# Fitting a minibinder to an ArsR family regulator

The surface covered by this 66-residue minibinder lay on an ArsR family transcriptional regulator from Clostridiaceae. It joined a helical stretch near the start of the target sequence to helices and a loop near its end, mixing hydrophobic side chains with polar and charged ones.

Target: MLSVQNFLKLISDESRLRILMLLTETSLCVCELEGILNLSQPKVSKVLSKFRDLGLVTDHRKGKFIYYELHLTDPIQKSMIESLKGHIKDLPQLYSDYQRLALKDQFSTSCCNNIEKKGD

Starting binder: GKSETSLEKLLKFLKEFDEIVDEFAENPDPKSDERLRKLFIKFFDPAKDHYLREIIKEFFELIFKQ

Structure prediction before any mutation:
């Protein structure tokens, strides 16, 4: 169980908070997170690995990709996230990230098309 | 620009907030509440950063008013 202090330390990092906030809305794969957030694959993968080690996300295979789903069970942690969502327009980077969720299929489709076009 | 973004300000405070939460847990004292207020004023403009004050106040209430 993650303490309040350790949770605050976890979300005090920009990449970790941005990834976590997107996962509150829907499950996403690495390609989608990279494209929406404009982050490198190693950075996204490292954050998701840390979240999985802490029990904050679960994963499942959907076609060729692994999708990550937020598994947040602590009511205090949930309430902190809801507080941030209530003020999302005052946090332009997070608001922009949410708006870019409308583009997620473009990023997963592009990643899939590139894999298939390599001539396998 | 050089100006710190709203998100950068929030993240900076959250790193400091962890230490303040530890202090509150050990010494639940009105002076600790004033220390939180002084920390906020040190990093933020109360007129421009009101949203951060509201977020921080909501976090503080979640942690200590259970």
């Amino acid at each position: 169980m993650l303490s309040v202090q350790n949770f605050l330390k976890l979300i005090s990092d920009e990449s970790r908070l941005r990834i976590l906030m997107l996962l509150t809305e829907t499950s996403l794969c690495v390609c989608e997170l990279e494209g929406i957030l404009n982050l490198s694959q190693p950075k996204v993968s490292k954050v998701l690995s840390k979240f999985r080690d802490l029990g904050l996300v679960t994963d499942h295979r959907k076609g060729k990709f692994i999708y990550y789903e937020l598994h947040l069970t602590d009511p205090i942690q949930k309430s902190m996230i809801e507080s941030l969502k209530g003020h999302i327009k005052d946090l332009p980077q997070l608001y922009s990230d949410y708006q870019r969720l409308a583009l997620k299929d473009q990023f997963s489709t592009s990643c899939c098309n590139n894999i298939e076009k390599k001539g396998d | 620009g050089k100006s710190e973004t709203s998100l950068e300000k929030l993240l900076k405070f959250l790193k400091e907030f962890d230490e303040i939460v530890d202090e509150f847990a050990e010494n639940p004292d009105p002076k600790s509440d004033e220390r939180l207020r002084k920390l906020f004023i040190k990093f933020f403009d109360p007129a421009k950063d009101h949203y951060l004050r509201e977020i921080i106040k909501e976090f503080f209430e979640l942690i200590f008013k259970q």

The binder met this surface with its first and third helices. All structures and binding outcomes came from computer prediction, with nothing measured at the bench. Each design made changes to the best binder so far, the incumbent, and was compared with it.

## Isoleucine 55 to arginine, phenylalanine 59 to valine

These changes were expected to hurt binding badly, and no reliable complex emerged. On the third helix, Ile55 had rested against the target's Leu84 and His87, and Phe59 against its Leu8, Met80, Ser83 and Leu84. Adding charge and removing bulk probably suited this largely hydrophobic patch poorly.

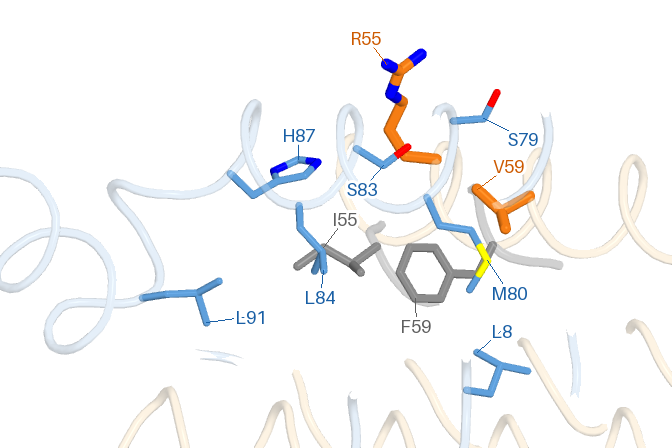
Phenylalanine 59 to valine and isoleucine 55 to arginine near target Met80 and Leu84, with old side chains gray, new ones orange and target residues blue. The close-ups each come from a single predicted structure, whose polar contacts are dashed; the description keeps to bonds found in a majority of the models.

## Serine 6 to histidine, aspartate 22 to serine, glutamate 58 to leucine, phenylalanine 59 to leucine

A large loss was expected, and the binder's placement became uncertain. Asp22 had hydrogen-bonded to the target's Gln5, and Glu58 to its Ser83 and His87. Leucine could not form such bonds, though any of the four changes might have been responsible.

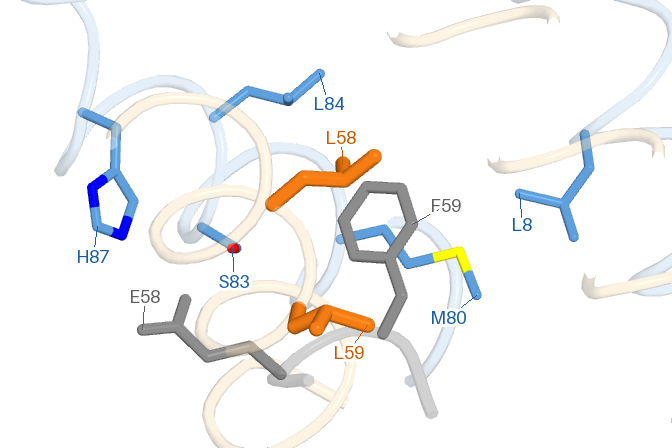
Leucines replacing binder Glu58 and Phe59, overlaid on the earlier pose near target Ser83, Leu84 and His87.

## Serine 6 to tryptophan, isoleucine 55 to threonine

This pair was expected to hurt severely, leaving no dependable pose. Ser6 had only grazed the target's Asp90–Pro92. Tryptophan may have crowded that edge, or threonine offered too little hydrophobic surface to the target's Leu84.

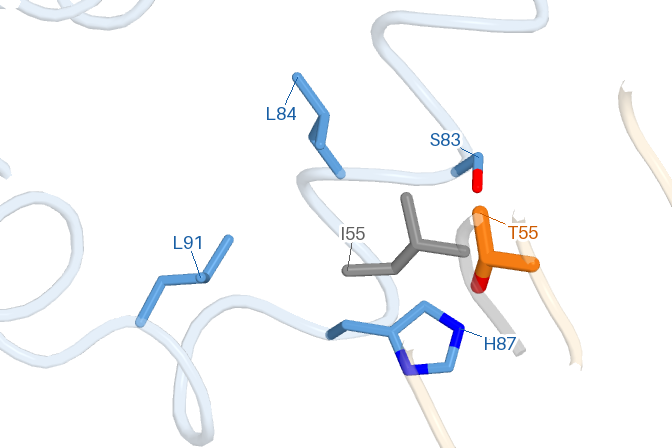
Isoleucine 55 to threonine, overlaid on the earlier pose near target Leu84 and His87.

## Leucine 7 to methionine, leucine 11 to glutamine, aspartate 18 to threonine, tyrosine 51 to isoleucine

The combination was expected to hurt. On the first helix, Met7 reached the target's Leu17 but lost its Glu14 and Gln93. Gln11 traded packing on target Asp13 and Glu14 for a hydrogen bond to the Asp13 backbone. Gains elsewhere, including a salt bridge from Asp22 to target Lys9, apparently did not compensate.

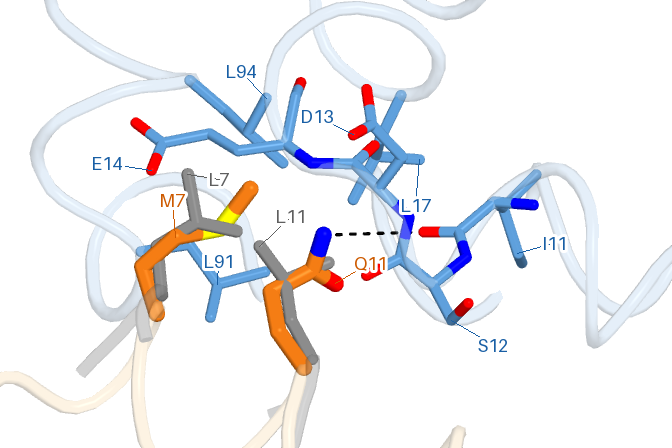
Leucine 11 to glutamine and leucine 7 to methionine near target Asp13, Glu14 and Leu17.

## Leucine 11 to glycine, leucine 14 to lysine, tyrosine 51 to phenylalanine, phenylalanine 59 to tyrosine

Here the expected harm was large, with no trustworthy complex. The binder's two leucines had covered the target's Ile11–Glu14 stretch, so deleting one side chain and charging the other plausibly undermined that packing.

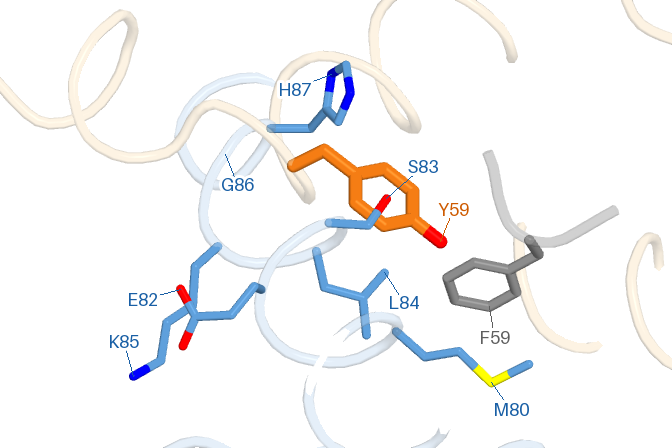
Phenylalanine 59 to tyrosine, overlaid on the earlier pose near target Met80 and Leu84.

## Leucine 7 to aspartate, lysine 15 to tyrosine, aspartate 18 to glycine, tyrosine 51 to valine

Together these were expected to help, and all four entered the incumbent. Asp7 left the target's Glu14 and hydrogen-bonded to its backbone at Gln93 and Leu94, a role suited to a carboxylate. Val51 added target His87 to its Asp90 contact, while Tyr15 and Gly18 hardly engaged. Binder Leu10 and Leu11 reached target Leu84 and Leu17 respectively, and Glu19 paired with target Lys9.

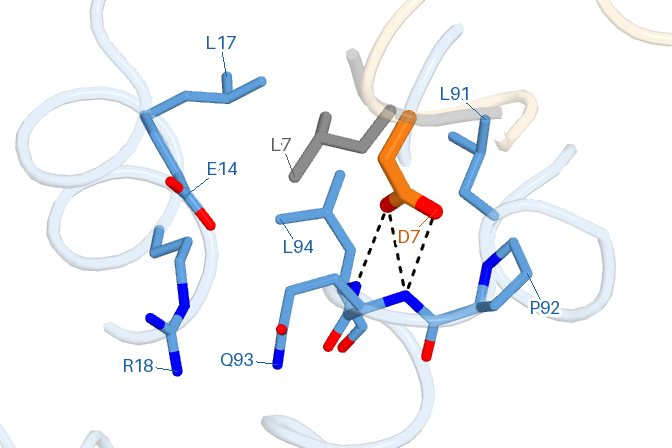
Leucine 7 to aspartate near target Gln93 and Leu94.

## Leucine 11 to threonine, leucine 14 to isoleucine, aspartate 22 to lysine, isoleucine 55 to leucine

These changes were expected to hurt greatly, and the pose became unreliable. Binder Leu11 had spanned target Ser12–Glu14 and Leu17, probably too far for threonine. The isomer swaps at 14 and 55 may also have spoiled the fit.

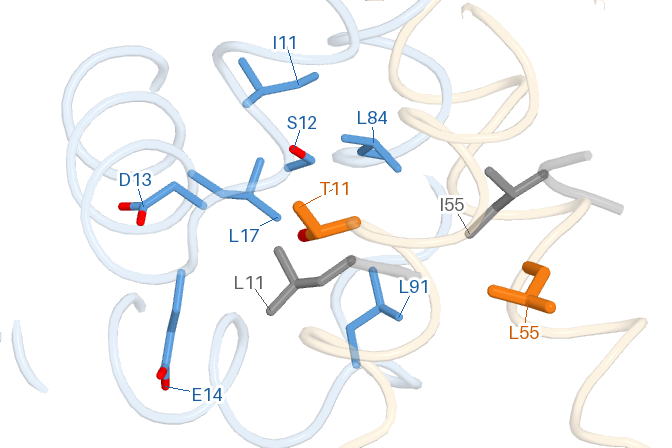
Isoleucine 55 to leucine and leucine 11 to threonine, overlaid on the earlier pose near target Leu17 and Leu84.

## Phenylalanine 17 to methionine, glycine 18 to valine, valine 21 to phenylalanine, isoleucine 55 to histidine

Binding was expected to suffer heavily, and no clear pose was found. Binder Phe17 and Val21 had rested on target Leu8. Extra bulk at 18 and 21 may have crowded that helix, while histidine made position 55 more polar.

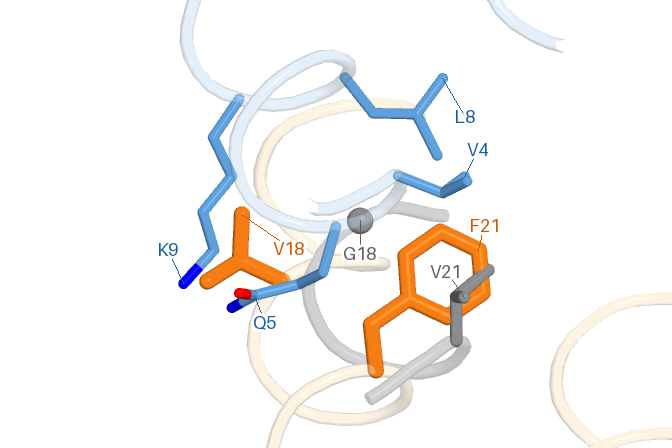
Valine 21 to phenylalanine and glycine 18 to valine, overlaid on the earlier pose near target Gln5 and Leu8.

## Glutamate 19 to tyrosine, glutamate 58 to histidine

This pair was expected to make little difference, so the incumbent stayed. Tyr19 still lay against target Lys9, without the salt bridge. His58 kept the hydrogen bond to target Ser83 but lost that to His87. Neither lost bond appeared essential.

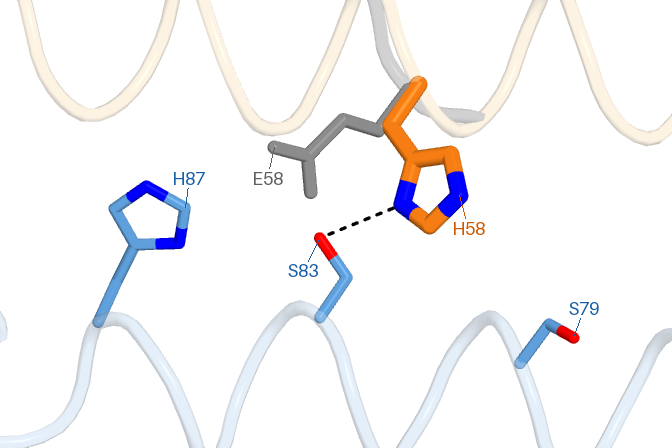
Glutamate 58 to histidine near target Ser83 and His87.

## Phenylalanine 17 to methionine, aspartate 22 to glutamate

Both were carried forward, as the pair was expected to help. Met17 preserved packing on target Leu8. Glu22 stayed against target Gln5 and added a salt bridge to Lys9, plausibly thanks to its longer reach.

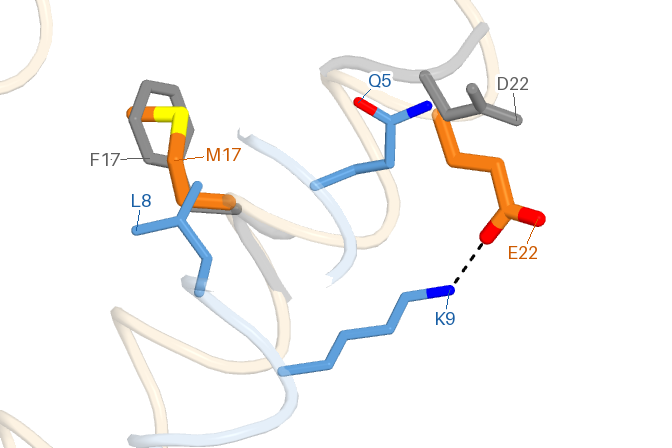
Aspartate 22 to glutamate and phenylalanine 17 to methionine near target Gln5, Leu8 and Lys9.

## Aspartate 7 to glutamate, lysine 48 to arginine, lysine 57 to alanine, leucine 62 to arginine

This design was expected to hurt binding. Glu7 retained aspartate's contacts, and positions 48 and 57 made no lasting ones. Arg62 kept target Ser79 but lost the hydrophobic Met80, a possible cause, and binder Leu11 lost target Leu17.

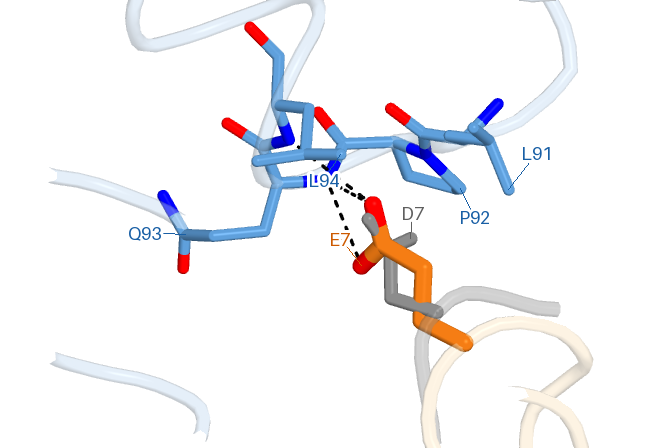
Aspartate 7 to glutamate near target Leu91, Pro92, Gln93 and Leu94.

## Glutamate 58 to histidine, phenylalanine 59 to tyrosine

The expected effect was roughly neutral, and neither change was kept. His58 again bonded to target Ser83. Tyr59 lost target Ser83 and Leu84, but its ring still covered Leu8 and Met80, and a hydrogen bond to the Met80 backbone perhaps compensated.

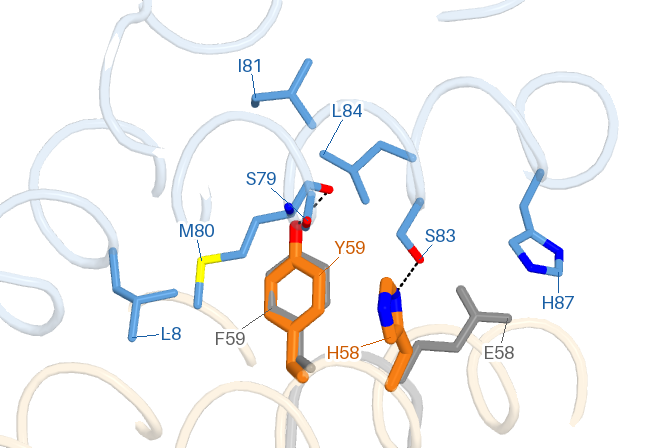
Phenylalanine 59 to tyrosine and glutamate 58 to histidine near target Met80 and Ser83.

## Aspartate 7 to tyrosine, leucine 14 to tyrosine, tyrosine 15 to asparagine, valine 21 to glutamine

These were expected to hurt sharply, and the complex could not be placed reliably. Binder Leu14 had fitted against target Ile11 and Ser12, where a ring may have been too large, but no single change was isolated.

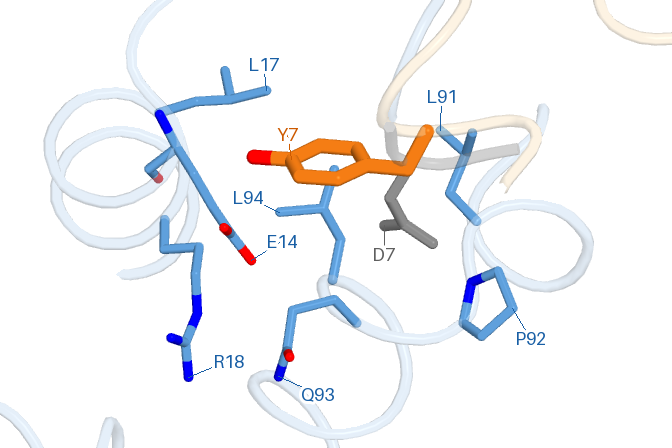
Aspartate 7 to tyrosine near target Glu14, Gln93 and Leu94.

## Serine 6 to glycine, aspartate 7 to asparagine, glutamate 22 to lysine, leucine 62 to glutamine

Weaker binding was expected. Asn7 lost the backbone bonds to target Gln93 and Leu94, and Lys22 could not pair with the like-charged target Lys9. Gln62 hydrogen-bonded to target Ser79 but, like arginine, gave up Met80.

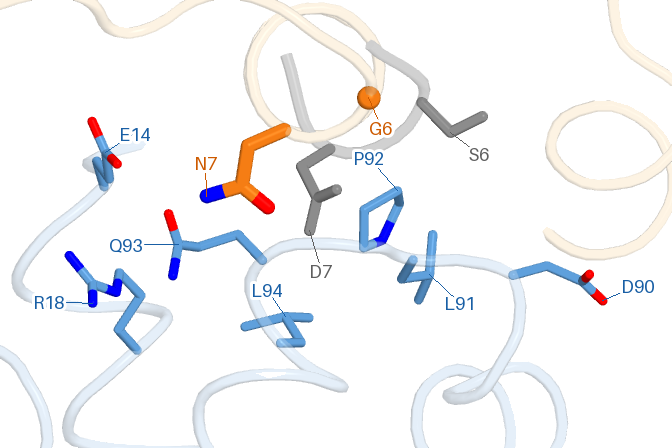
Aspartate 7 to asparagine and serine 6 to glycine near target Pro92 and Gln93.

## Serine 6 to valine, aspartate 7 to tyrosine, aspartate 49 to glutamate, leucine 62 to methionine

This set was expected to help and became the incumbent. Tyr7 exchanged aspartate's backbone bonds for one to target Glu14, and packed against Glu14, Leu17, Arg18, Gln93 and Leu94. That broad contact may explain the gain, and suggests tyrosine was not itself the earlier problem. Met62 retained target Ser79 and Met80, while Val6 remained peripheral and Glu49 made no stable contact.

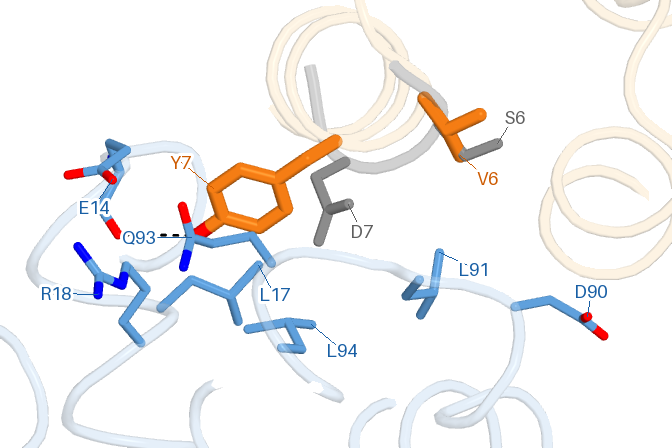
Aspartate 7 to tyrosine and serine 6 to valine near target Glu14, Leu17, Arg18 and Leu91.

## Phenylalanine 44 to tyrosine, glutamate 54 to lysine

These two were expected to hurt substantially. Position 44, on the second helix, stayed off the interface, and Lys54 touched target His87 as glutamate had. Binder Tyr7 lost target Arg18 and Leu11 lost target Asp13, but the contacts did not explain so large a drop.

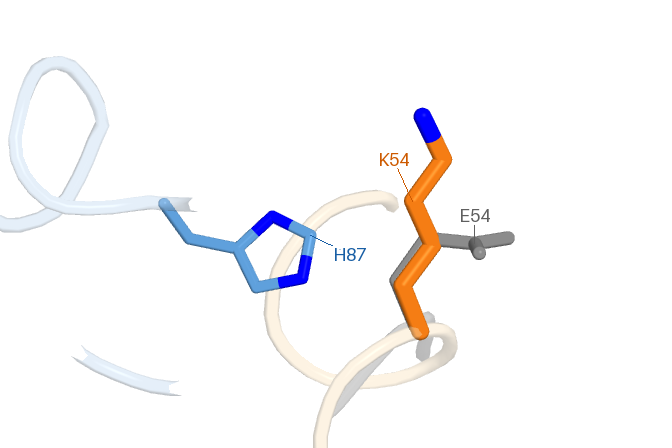
Glutamate 54 to lysine beside target His87.

## Valine 51 to tyrosine, isoleucine 55 to tyrosine

A steep decline was expected. Both positions lost target Leu91; Tyr51 also lost His87, and Tyr55 lost Leu84. Neighbouring contacts went too, suggesting that the two rings fitted poorly where compact side chains had nested.

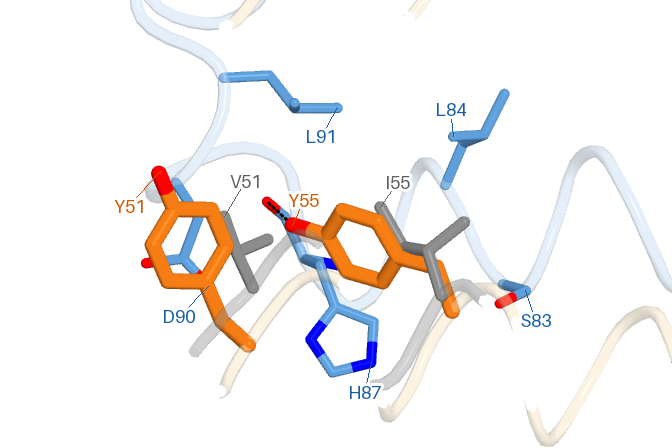
Tyrosines replacing binder Val51 and Ile55 near target Leu84, His87 and Leu91.

## Valine 21 to alanine, serine 32 to glycine

The pair was expected to hurt. Ala21 kept target Gln5 but no longer reached Val4. Gly32, away from the interface, may have loosened the binder's second helix.

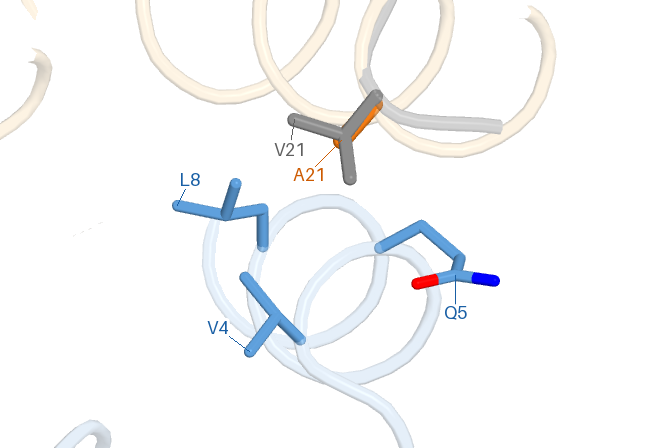
Valine 21 to alanine near target Val4 and Gln5.

## What the target wanted

The best design was the incumbent carrying Tyr7 and Met62, predicted to bind far better than the start.

Final binder: GKSETVYEKLLKFLYEMGEIVEEFAENPDPKSDERLRKLFIKFFDPAKEHVLREIIKEFFEMIFKQ

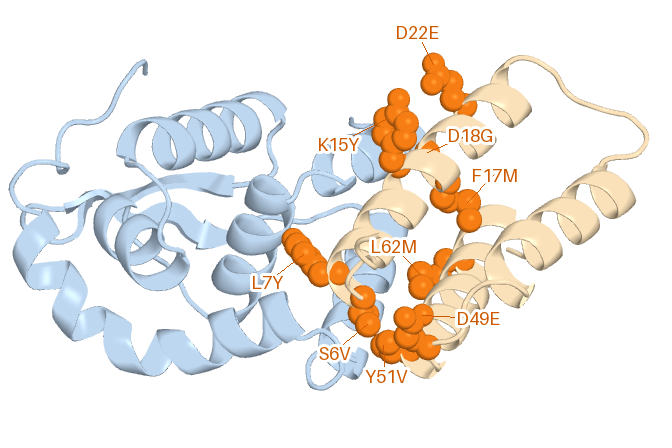
The final complex, with the target pale blue, the binder pale orange and side chains differing from the start as orange spheres.

The predictions favored a hydrophobic centre. On the binder's third helix, that meant Ile55 against target Leu84, His87 and Leu91, an aromatic ring at 59 over target Leu8 and Met80, and leucine or methionine at 62. Compact Val51 and a hydrogen-bonding side chain at 58, facing target Ser83, flanked them.

On the first helix, they favored Tyr7 spanning target Glu14 and Leu94, leucines at 11 and 14 over target Ser12, valine at 21, and glutamate at 22 near target Lys9.

Because changes came in groups, these preferences remained inferences. The predictions argued against replacing the binder's Leu11, Leu14, Val21 or Ile55, shrinking the ring at 59, or putting a polar side chain at 62.